# Fitting a minibinder to a RimJ/RimL-family N-acetyltransferase

The binder covers a patch of the target made of one helix face, a neighbouring strand surface and nearby loops, where nonpolar side chains lie among charged ones. The target is a RimJ/RimL-family protein N-acetyltransferase from Roseobacteraceae, and the binder is a helical protein of 68 residues.

Target sequence: MTVASVITTPRLRLRRPEPSDLPAYTAYYMGPRSHFVRGPYTKAQCFEKFATVLGHWQIRRFGRYTITLEDRPIGHVGPLMIEGDKAPELTWTLWDGAEEGNGYATEAAAAVRDHLLGEAGWTLLEILVQPDNAASLAVARKLGAVLTDQDAPDWYPGCLTFHLTTEPMQ

Starting binder: MSQEKRKKIALSSFEILLRDMREGKLSEEDAKAYFEVIMDLLGPENKELQEELLKILEKEIEIERAKN

The two are predicted to dock like this:
């Protein structure tokens, strides 16, 4: 089973990232809303980070999808695996603050969770969230993620680690 | 992670929950979901504290509903 190039939900289309997503991506990561991910960042740093978003798909053959609402890029969601010998992290971000509060992050993340743990045959996703990030912790809970006792990794001090697993497959 | 560390994180997270509710940054649904994470952090060995925080949350929900 392979990772899909496109995933659809009732309101959203999740597609591979494209160079045209860079302006919306940059607006978020240069802005104050990126503080939970150690932002804000310079324009040069945003370019390097977005290049990693694109390159991740090339290297791993999976990565973060761009979330689109009526063809407009509003965020990204998907598995992240920088260190190839660790469980993939499911992560999500809405770039457009005006779209917060509509359940889009949960809807998108649930669709990716279902695809990866189902059709793609993955068995484990991790979710790492800072404990003061109430919105993302609410999403993690709505996804059915289970809090673990794992200590935070050195690169993301203070975070809580959750697991999403399959029940035994039929 | 130790029980002492979990309890410290849970209490600081609960203060953030209340602040964000009061500032209108969390819906009631999202506040309840975040609260469930806080309860998982505390674990069943801290049942008395869990019940105390639940009472505080329920009062805050009533206050926020009355603002409408």
């Amino acid at each position: 089973m392979t990772v899909a190039s496109v995933i659809t939900t009732p309101r959203l289309r999740l597609r591979r990232p494209e160079p045209s997503d860079l302006p919306a991506y940059t607006a978020y990561y240069m802005g104050p809303r990126s503080h939970f991910v150690r932002g804000p960042y310079t324009k040069a740093q945003c370019f390097e980070k977005f290049a990693t978003v694109l390159g991740h798909w090339q290297i791993r053959r999976f990565g973060r999808y761009t979330i689109t609402l009526e063809d407009r890029p509003i965020g990204h969601v998907g598995p992240l695996m920088i260190e190839g010998d660790k469980a993939p992290e499911l992560t999500w971000t809405l770039w457009d603050g005006a779209e917060e509060g509509n359940g889009y992050a949960t809807e998108a993340a649930a669709a990716v969770r279902d695809h990866l743990l189902g059709e793609a045959g993955w068995t484990l996703l991790e979710i790492l969230v800072q404990p003061d990030n109430a919105a993302s912790l609410a999403v993690a809970r709505k996804l059915g993620a289970v809090l673990t006792d794992q200590d935070a990794p050195d690169w993301y001090p203070g975070c809580l680690t959750f697991h999403l697993t399959t029940e035994p497959m039929q | 992670m130790s029980q002492e560390k979990r309890k410290k994180i849970a209490l600081s997270s609960f203060e953030i929950l209340l602040r964000d509710m009061r500032e209108g940054k969390l819906s009631e649904e999202d506040a309840k979901a975040y609260f469930e994470v806080i309860m998982d952090l505390l674990g069943p060995e801290n049942k008395e504290l869990q019940e105390e925080l639940l009472k505080i949350l329920e009062k805050e929900i009533e206050i926020e509903r009355a603002k409408n």

All structures and binding outcomes here are computed, and none has been checked by experiment. Each round makes one replacement in the parent, meaning the best design so far, and is compared with it.

## 1. Serine 12 to alanine

Changing serine 12 to alanine in the binder's first helix is predicted to be tolerated. Neither side chain makes lasting contact with the target, so removing the hydroxyl appears to cost the interface nothing. The parent is kept.

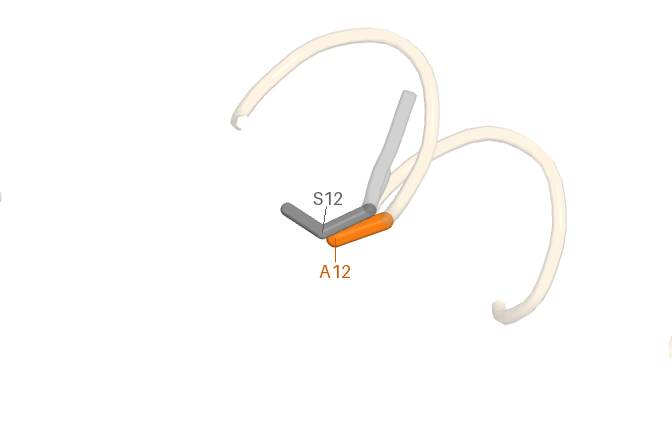
Serine 12 to alanine, with the old side chain in gray and the new in orange; target residues, blue in the close-ups, are too distant to be drawn here. Throughout, dashed lines are the polar contacts of just the one model drawn; the description keeps to bonds found in a majority of the models.

## 2. Isoleucine 9 to leucine

Replacing isoleucine 9 with leucine, also in the first helix, is predicted to be damaging. Both isomers rest against the target's Pro131, but the binder's Met1 loses its backbone hydrogen bonds to the target's Asp149 and Asp151. The different branching may shift how this end of the binder sits. Ile9 stays.

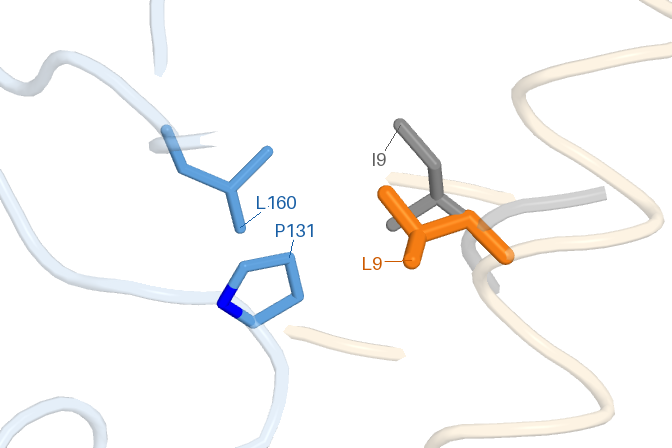
Isoleucine 9 to leucine, with the target's Pro131 and Leu160.

## 3. Aspartate 30 to glutamate

In the second helix, aspartate 30 to glutamate is predicted to be severely damaging. Aspartate lies against the target's Ala138 and forms a salt bridge with its Lys142. Glutamate keeps the alanine contact but loses the bridge, despite carrying the same charge. Its extra methylene probably puts the carboxylate out of position, and Asp30 is retained.

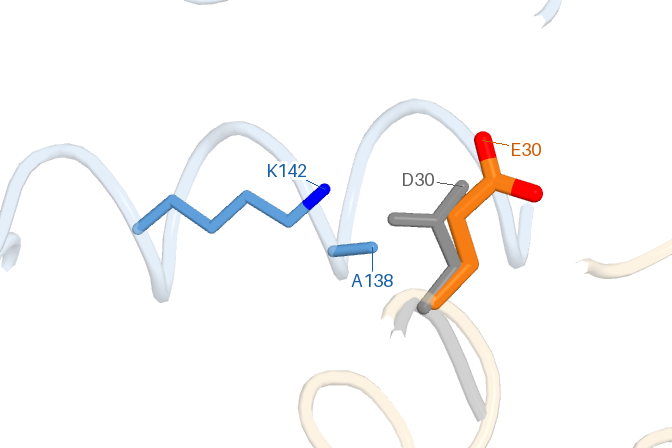
Aspartate 30 to glutamate, beside the target's Ala138 and Lys142.

## 4. Glutamate 29 to methionine

The adjacent replacement, glutamate 29 to methionine, is predicted to be damaging. Glutamate lies along the target's Lys142 and pairs with its charge, whereas methionine finds no stable partner. An acid seems better suited to this positively charged spot, and the parent is unchanged.

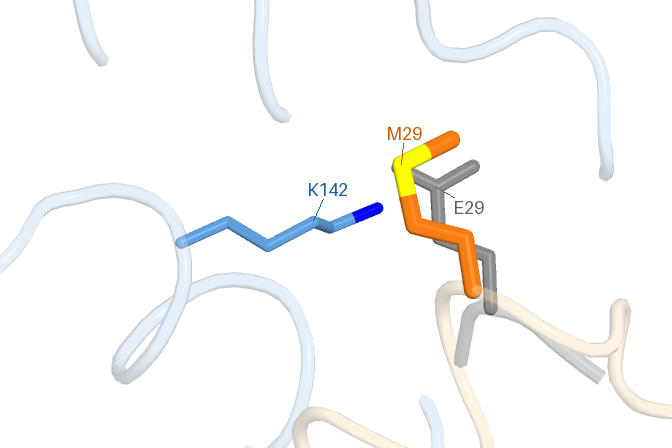
Glutamate 29 to methionine, near the target's Lys142.

## 5. Aspartate 20 to serine

Aspartate 20 to serine, in the first helix, is predicted to be advantageous. The aspartate only grazes the target's Ala134, and serine has no persistent contact. The binder's Met1 also loses its backbone hydrogen bond to the target's Asp149, so the contacts do not explain the gain. Removing a charge from beside a nonpolar surface may help. This variant becomes the parent.

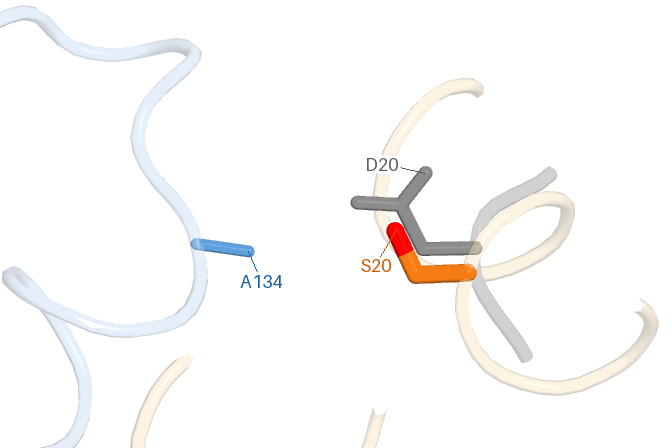
Aspartate 20 to serine, near the target's Ala134.

## 6. Glutamate 51 to lysine

A charge reversal in the third helix, glutamate 51 to lysine, is predicted to be tolerated. Neither residue engages the target, which probably explains why the sign of the charge matters little. The replacement is not carried forward.

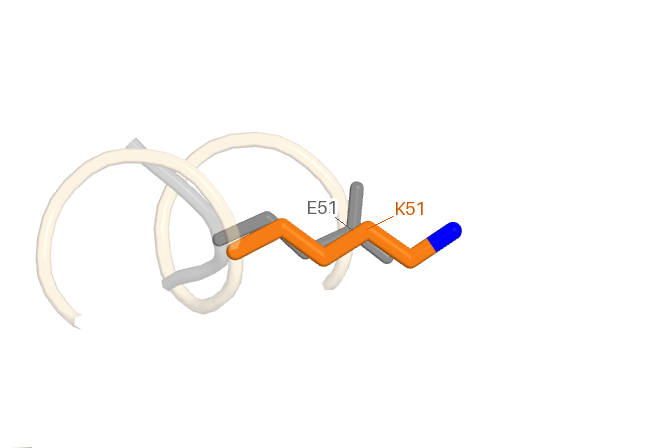
Glutamate 51 to lysine, with no target residue close enough to be drawn.

## 7. Valine 37 to methionine

Exchanging valine 37 for methionine in the second helix is predicted to be highly damaging. Valine nestles against the target's Leu137 and Phe162. Methionine keeps Phe162 but trades Leu137 for Arg141, while the binder's Leu41 loses touch with the target's Leu160. The longer chain seems to fit this hydrophobic site poorly, and Val37 remains.

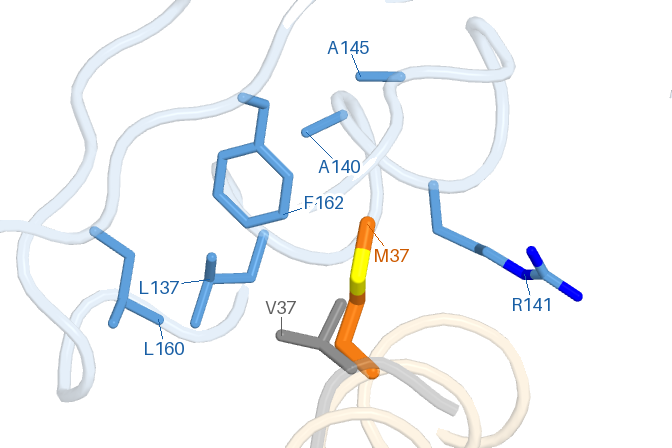
Valine 37 to methionine, among target residues including Leu137, Arg141, Leu160 and Phe162.

## 8. Serine 13 to methionine

Back in the first helix, serine 13 to methionine is predicted to be advantageous. Serine hydrogen-bonds to the backbone of the target's Pro131. Methionine instead lies against the proline and reaches the target's Leu160, although the binder's Leu41 gives up its own contact with that residue. Covering this nonpolar surface apparently outweighs the losses. The new parent carries Ser20 and Met13.

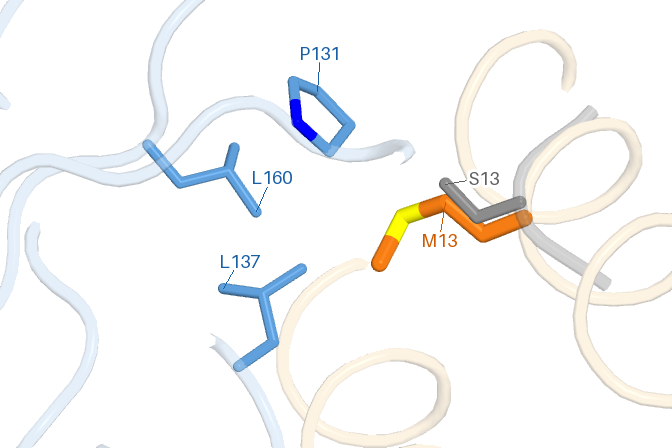
Serine 13 to methionine, with the target's Pro131, Leu137 and Leu160.

## 9. Alanine 33 to lysine

Alanine 33 to lysine, in the second helix, is predicted to be severely damaging. The alanine methyl sits against the target's Ala138 and Arg141, and with lysine the binder can no longer be placed reliably. A long, positive side chain probably crowds the target's helix and is repelled by Arg141 and Lys142. Ala33 is kept.

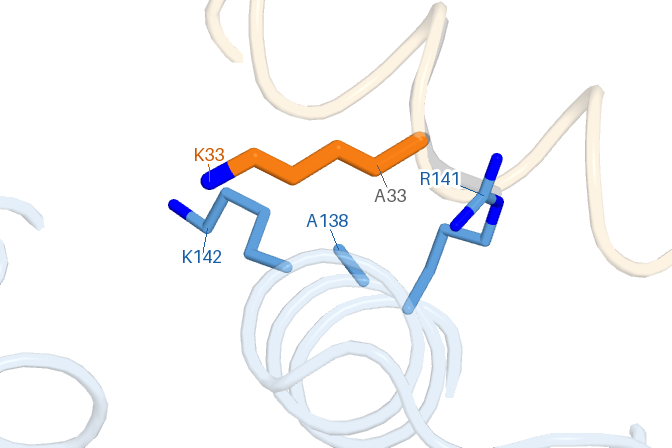
Alanine 33 to lysine, laid onto the parent's pose beside the target's Ala138, Arg141 and Lys142.

## 10. Glutamate 36 to tyrosine

One helical turn along, glutamate 36 to tyrosine is predicted to be tolerated. Glutamate both touches the target's Arg141 and forms a salt bridge with it, while tyrosine keeps only the packing. That bridge appears dispensable, but the ring brings no gain, so the parent stands.

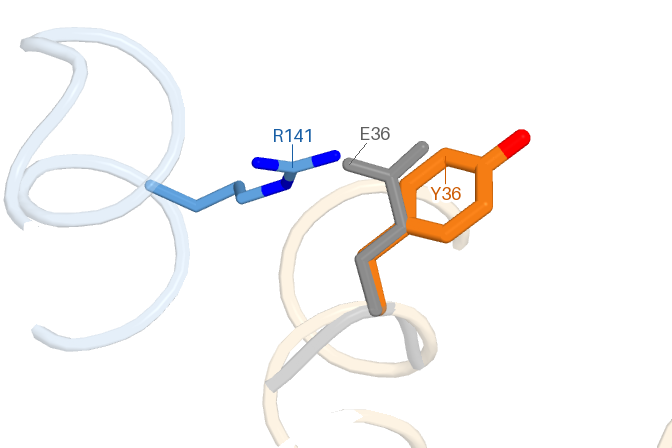
Glutamate 36 to tyrosine, against the target's Arg141.

## 11. Leucine 26 to lysine

In the loop between the first two helices, leucine 26 to lysine is predicted to be very damaging. Leucine covers the target's Ala134, which lysine only brushes. The binder's Glu29, Asp30 and Ala33 also lose their packing against the target's Lys142, Ala138 and Arg141, respectively, suggesting that the second helix shifts.

A regained backbone hydrogen bond from the binder's Met1 to the target's Asp149 does not compensate, nor does a new salt bridge from the binder's Asp40 to the target's Arg141. Leu26 stays.

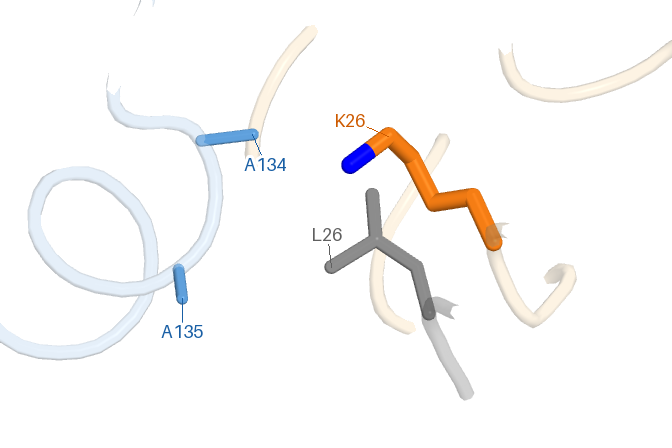
Leucine 26 to lysine, beside the target's Ala134 and Ala135.

## 12. Glutamate 36 to lysine

Reversing a second-helix charge, glutamate 36 to lysine, is predicted to be tolerated. The salt bridge to the target's Arg141 disappears, yet lysine still lies alongside the arginine. Together with round 10, this suggests that packing is enough here, whatever the charge. The parent keeps Glu36.

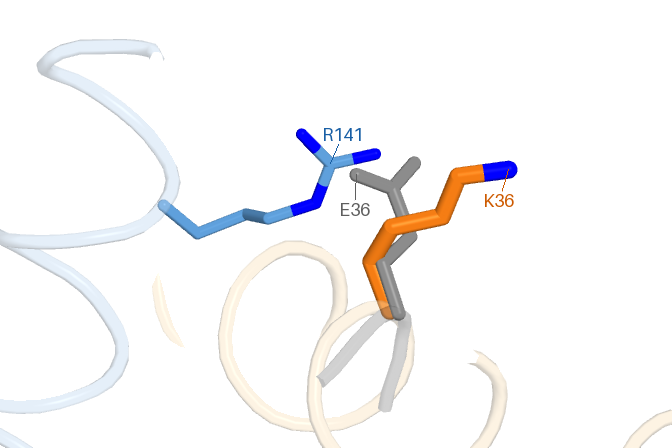
Glutamate 36 to lysine, against the target's Arg141.

## 13. Glutamate 29 to tyrosine

Glutamate 29 to tyrosine, in the second helix, is predicted to be damaging. In this parent the glutamate touches the target's Lys142 without a steady salt bridge, and tyrosine does the same, so the contacts leave the decline unexplained. Since methionine also fares worse, a negative charge near the lysine may help even without direct pairing. Glu29 is retained.

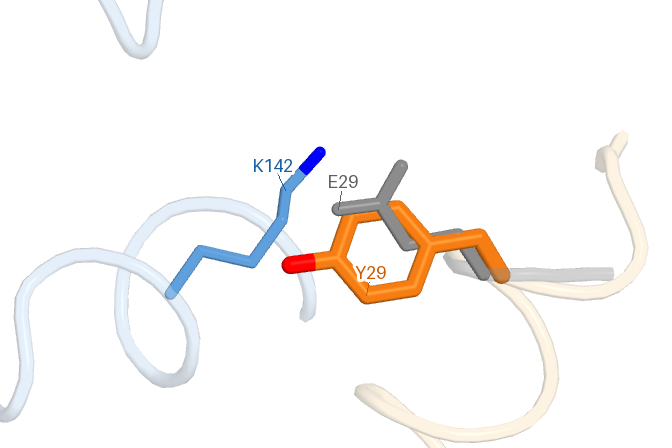
Glutamate 29 to tyrosine, next to the target's Lys142.

## 14. Tyrosine 34 to lysine

Replacing tyrosine 34 with lysine in the second helix is predicted to be severely damaging. Tyrosine hydrogen-bonds to the backbone of the target's Pro131 and leans on its Ala134 and Leu137. The lysine variant yields no dependable binding arrangement, perhaps because it puts a charge against a largely nonpolar surface. The parent is unchanged.

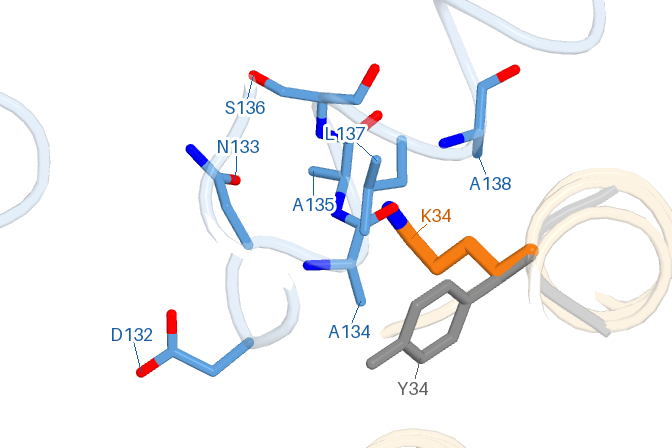
Tyrosine 34 to lysine, laid onto the parent's pose by the target's stretch from Asp132 to Ala138.

## 15. Leucine 26 to glutamate

In the loop, leucine 26 to glutamate is predicted to be highly damaging. Leucine's close contact with the target's Ala134 dwindles to a glancing one, and a new salt bridge between the binder's Asp40 and the target's Arg141 does not rescue the variant. With either charge faring badly, the position appears to need a hydrophobic side chain. Leu26 remains.

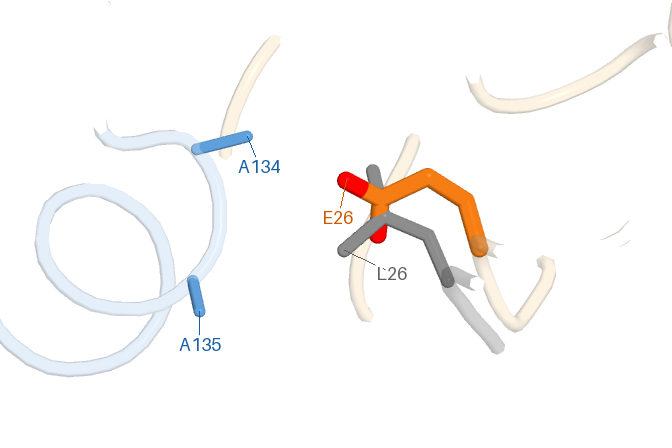
Leucine 26 to glutamate, beside the target's Ala134 and Ala135.

## 16. Tyrosine 34 to serine

Tyrosine 34 to serine, in the second helix, is predicted to be advantageous. Tyrosine's hydrogen bond to the target's Pro131 and its packing against Ala134 and Leu137 give way to a serine hydrogen bond with the Ala134 backbone and contact with Ala138. The binder's Leu26 now also reaches the target's Ala135.

A small, neutral residue may let the helices settle more snugly together. It also suggests that lysine's problem in round 14 is its charge or length, rather than the missing ring. Ser34 joins Ser20 and Met13 in the parent.

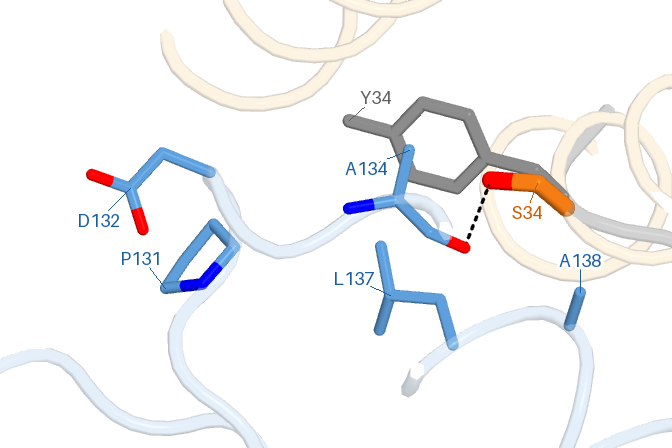
Tyrosine 34 to serine, with the target's Pro131, Ala134, Leu137 and Ala138.

## 17. Valine 37 to threonine

Valine 37 to threonine, in the second helix, is predicted to be severely damaging. Threonine is similar in shape but swaps a methyl for a hydroxyl, keeping contact with the target's Phe162 and losing Leu137. The binder's Ala33 parts from the target's Lys142, and Ser34 loses its hydrogen bond to the target's Ala134, while the binder's Asp40 gains a salt bridge to Arg141. Taken with round 7, this suggests a site sensitive to both size and polarity. Val37 is kept.

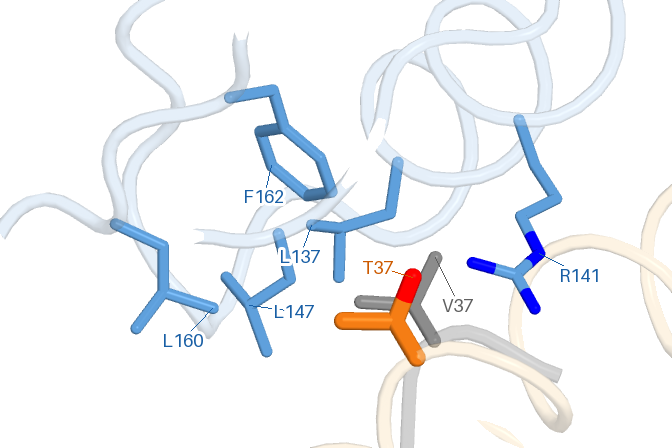
Valine 37 to threonine, among target residues including Leu137, Arg141 and Phe162.

## The resulting design

The best design comes from round 16 and combines serine 13 to methionine, aspartate 20 to serine and tyrosine 34 to serine. Its interface is modelled with confidence and is predicted to be far better than the starting one.

Final binder: MSQEKRKKIALSMFEILLRSMREGKLSEEDAKASFEVIMDLLGPENKELQEELLKILEKEIEIERAKN

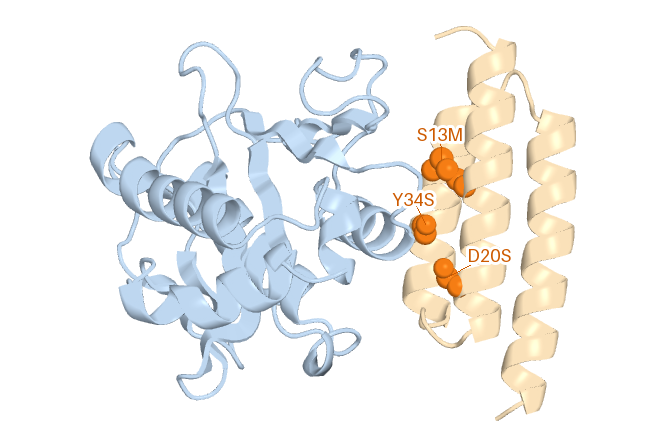
The final complex, with the target in pale blue, the binder in pale orange and the side chains that differ from the start as orange spheres.

## What the target wants from a binder

The predictions favor well-fitted nonpolar contacts: the binder's Ile9 and Met13 on the target's Pro131, with Met13 extending to Leu160; Leu26 over the target's Ala134 and Ala135; and Val37 against the target's Leu137 and Phe162. Facing the target's helix, they favor small residues, with alanine at binder position 33 and a backbone-bonding serine at 34. Serine is also preferred to aspartate at 20.

Near the target's Lys142, they favor acids, particularly the short Asp30, supported by Glu29. Binder position 36 accepts varied side chains, and positions 12 and 51 tolerate the changes tried. The binder's Arg6, Ile16 and Leu41 meet the target's Asp149, Asp132 and Leu147, respectively, but their importance is untested.

The predictions argue against a charge at binder position 26, lysine at 33 or 34, and a longer or more polar residue at 37. Even conservative replacements at 9 and 30 are predicted to be costly, and an extra salt bridge to the target's Arg141 does not appear to make up for lost nonpolar packing.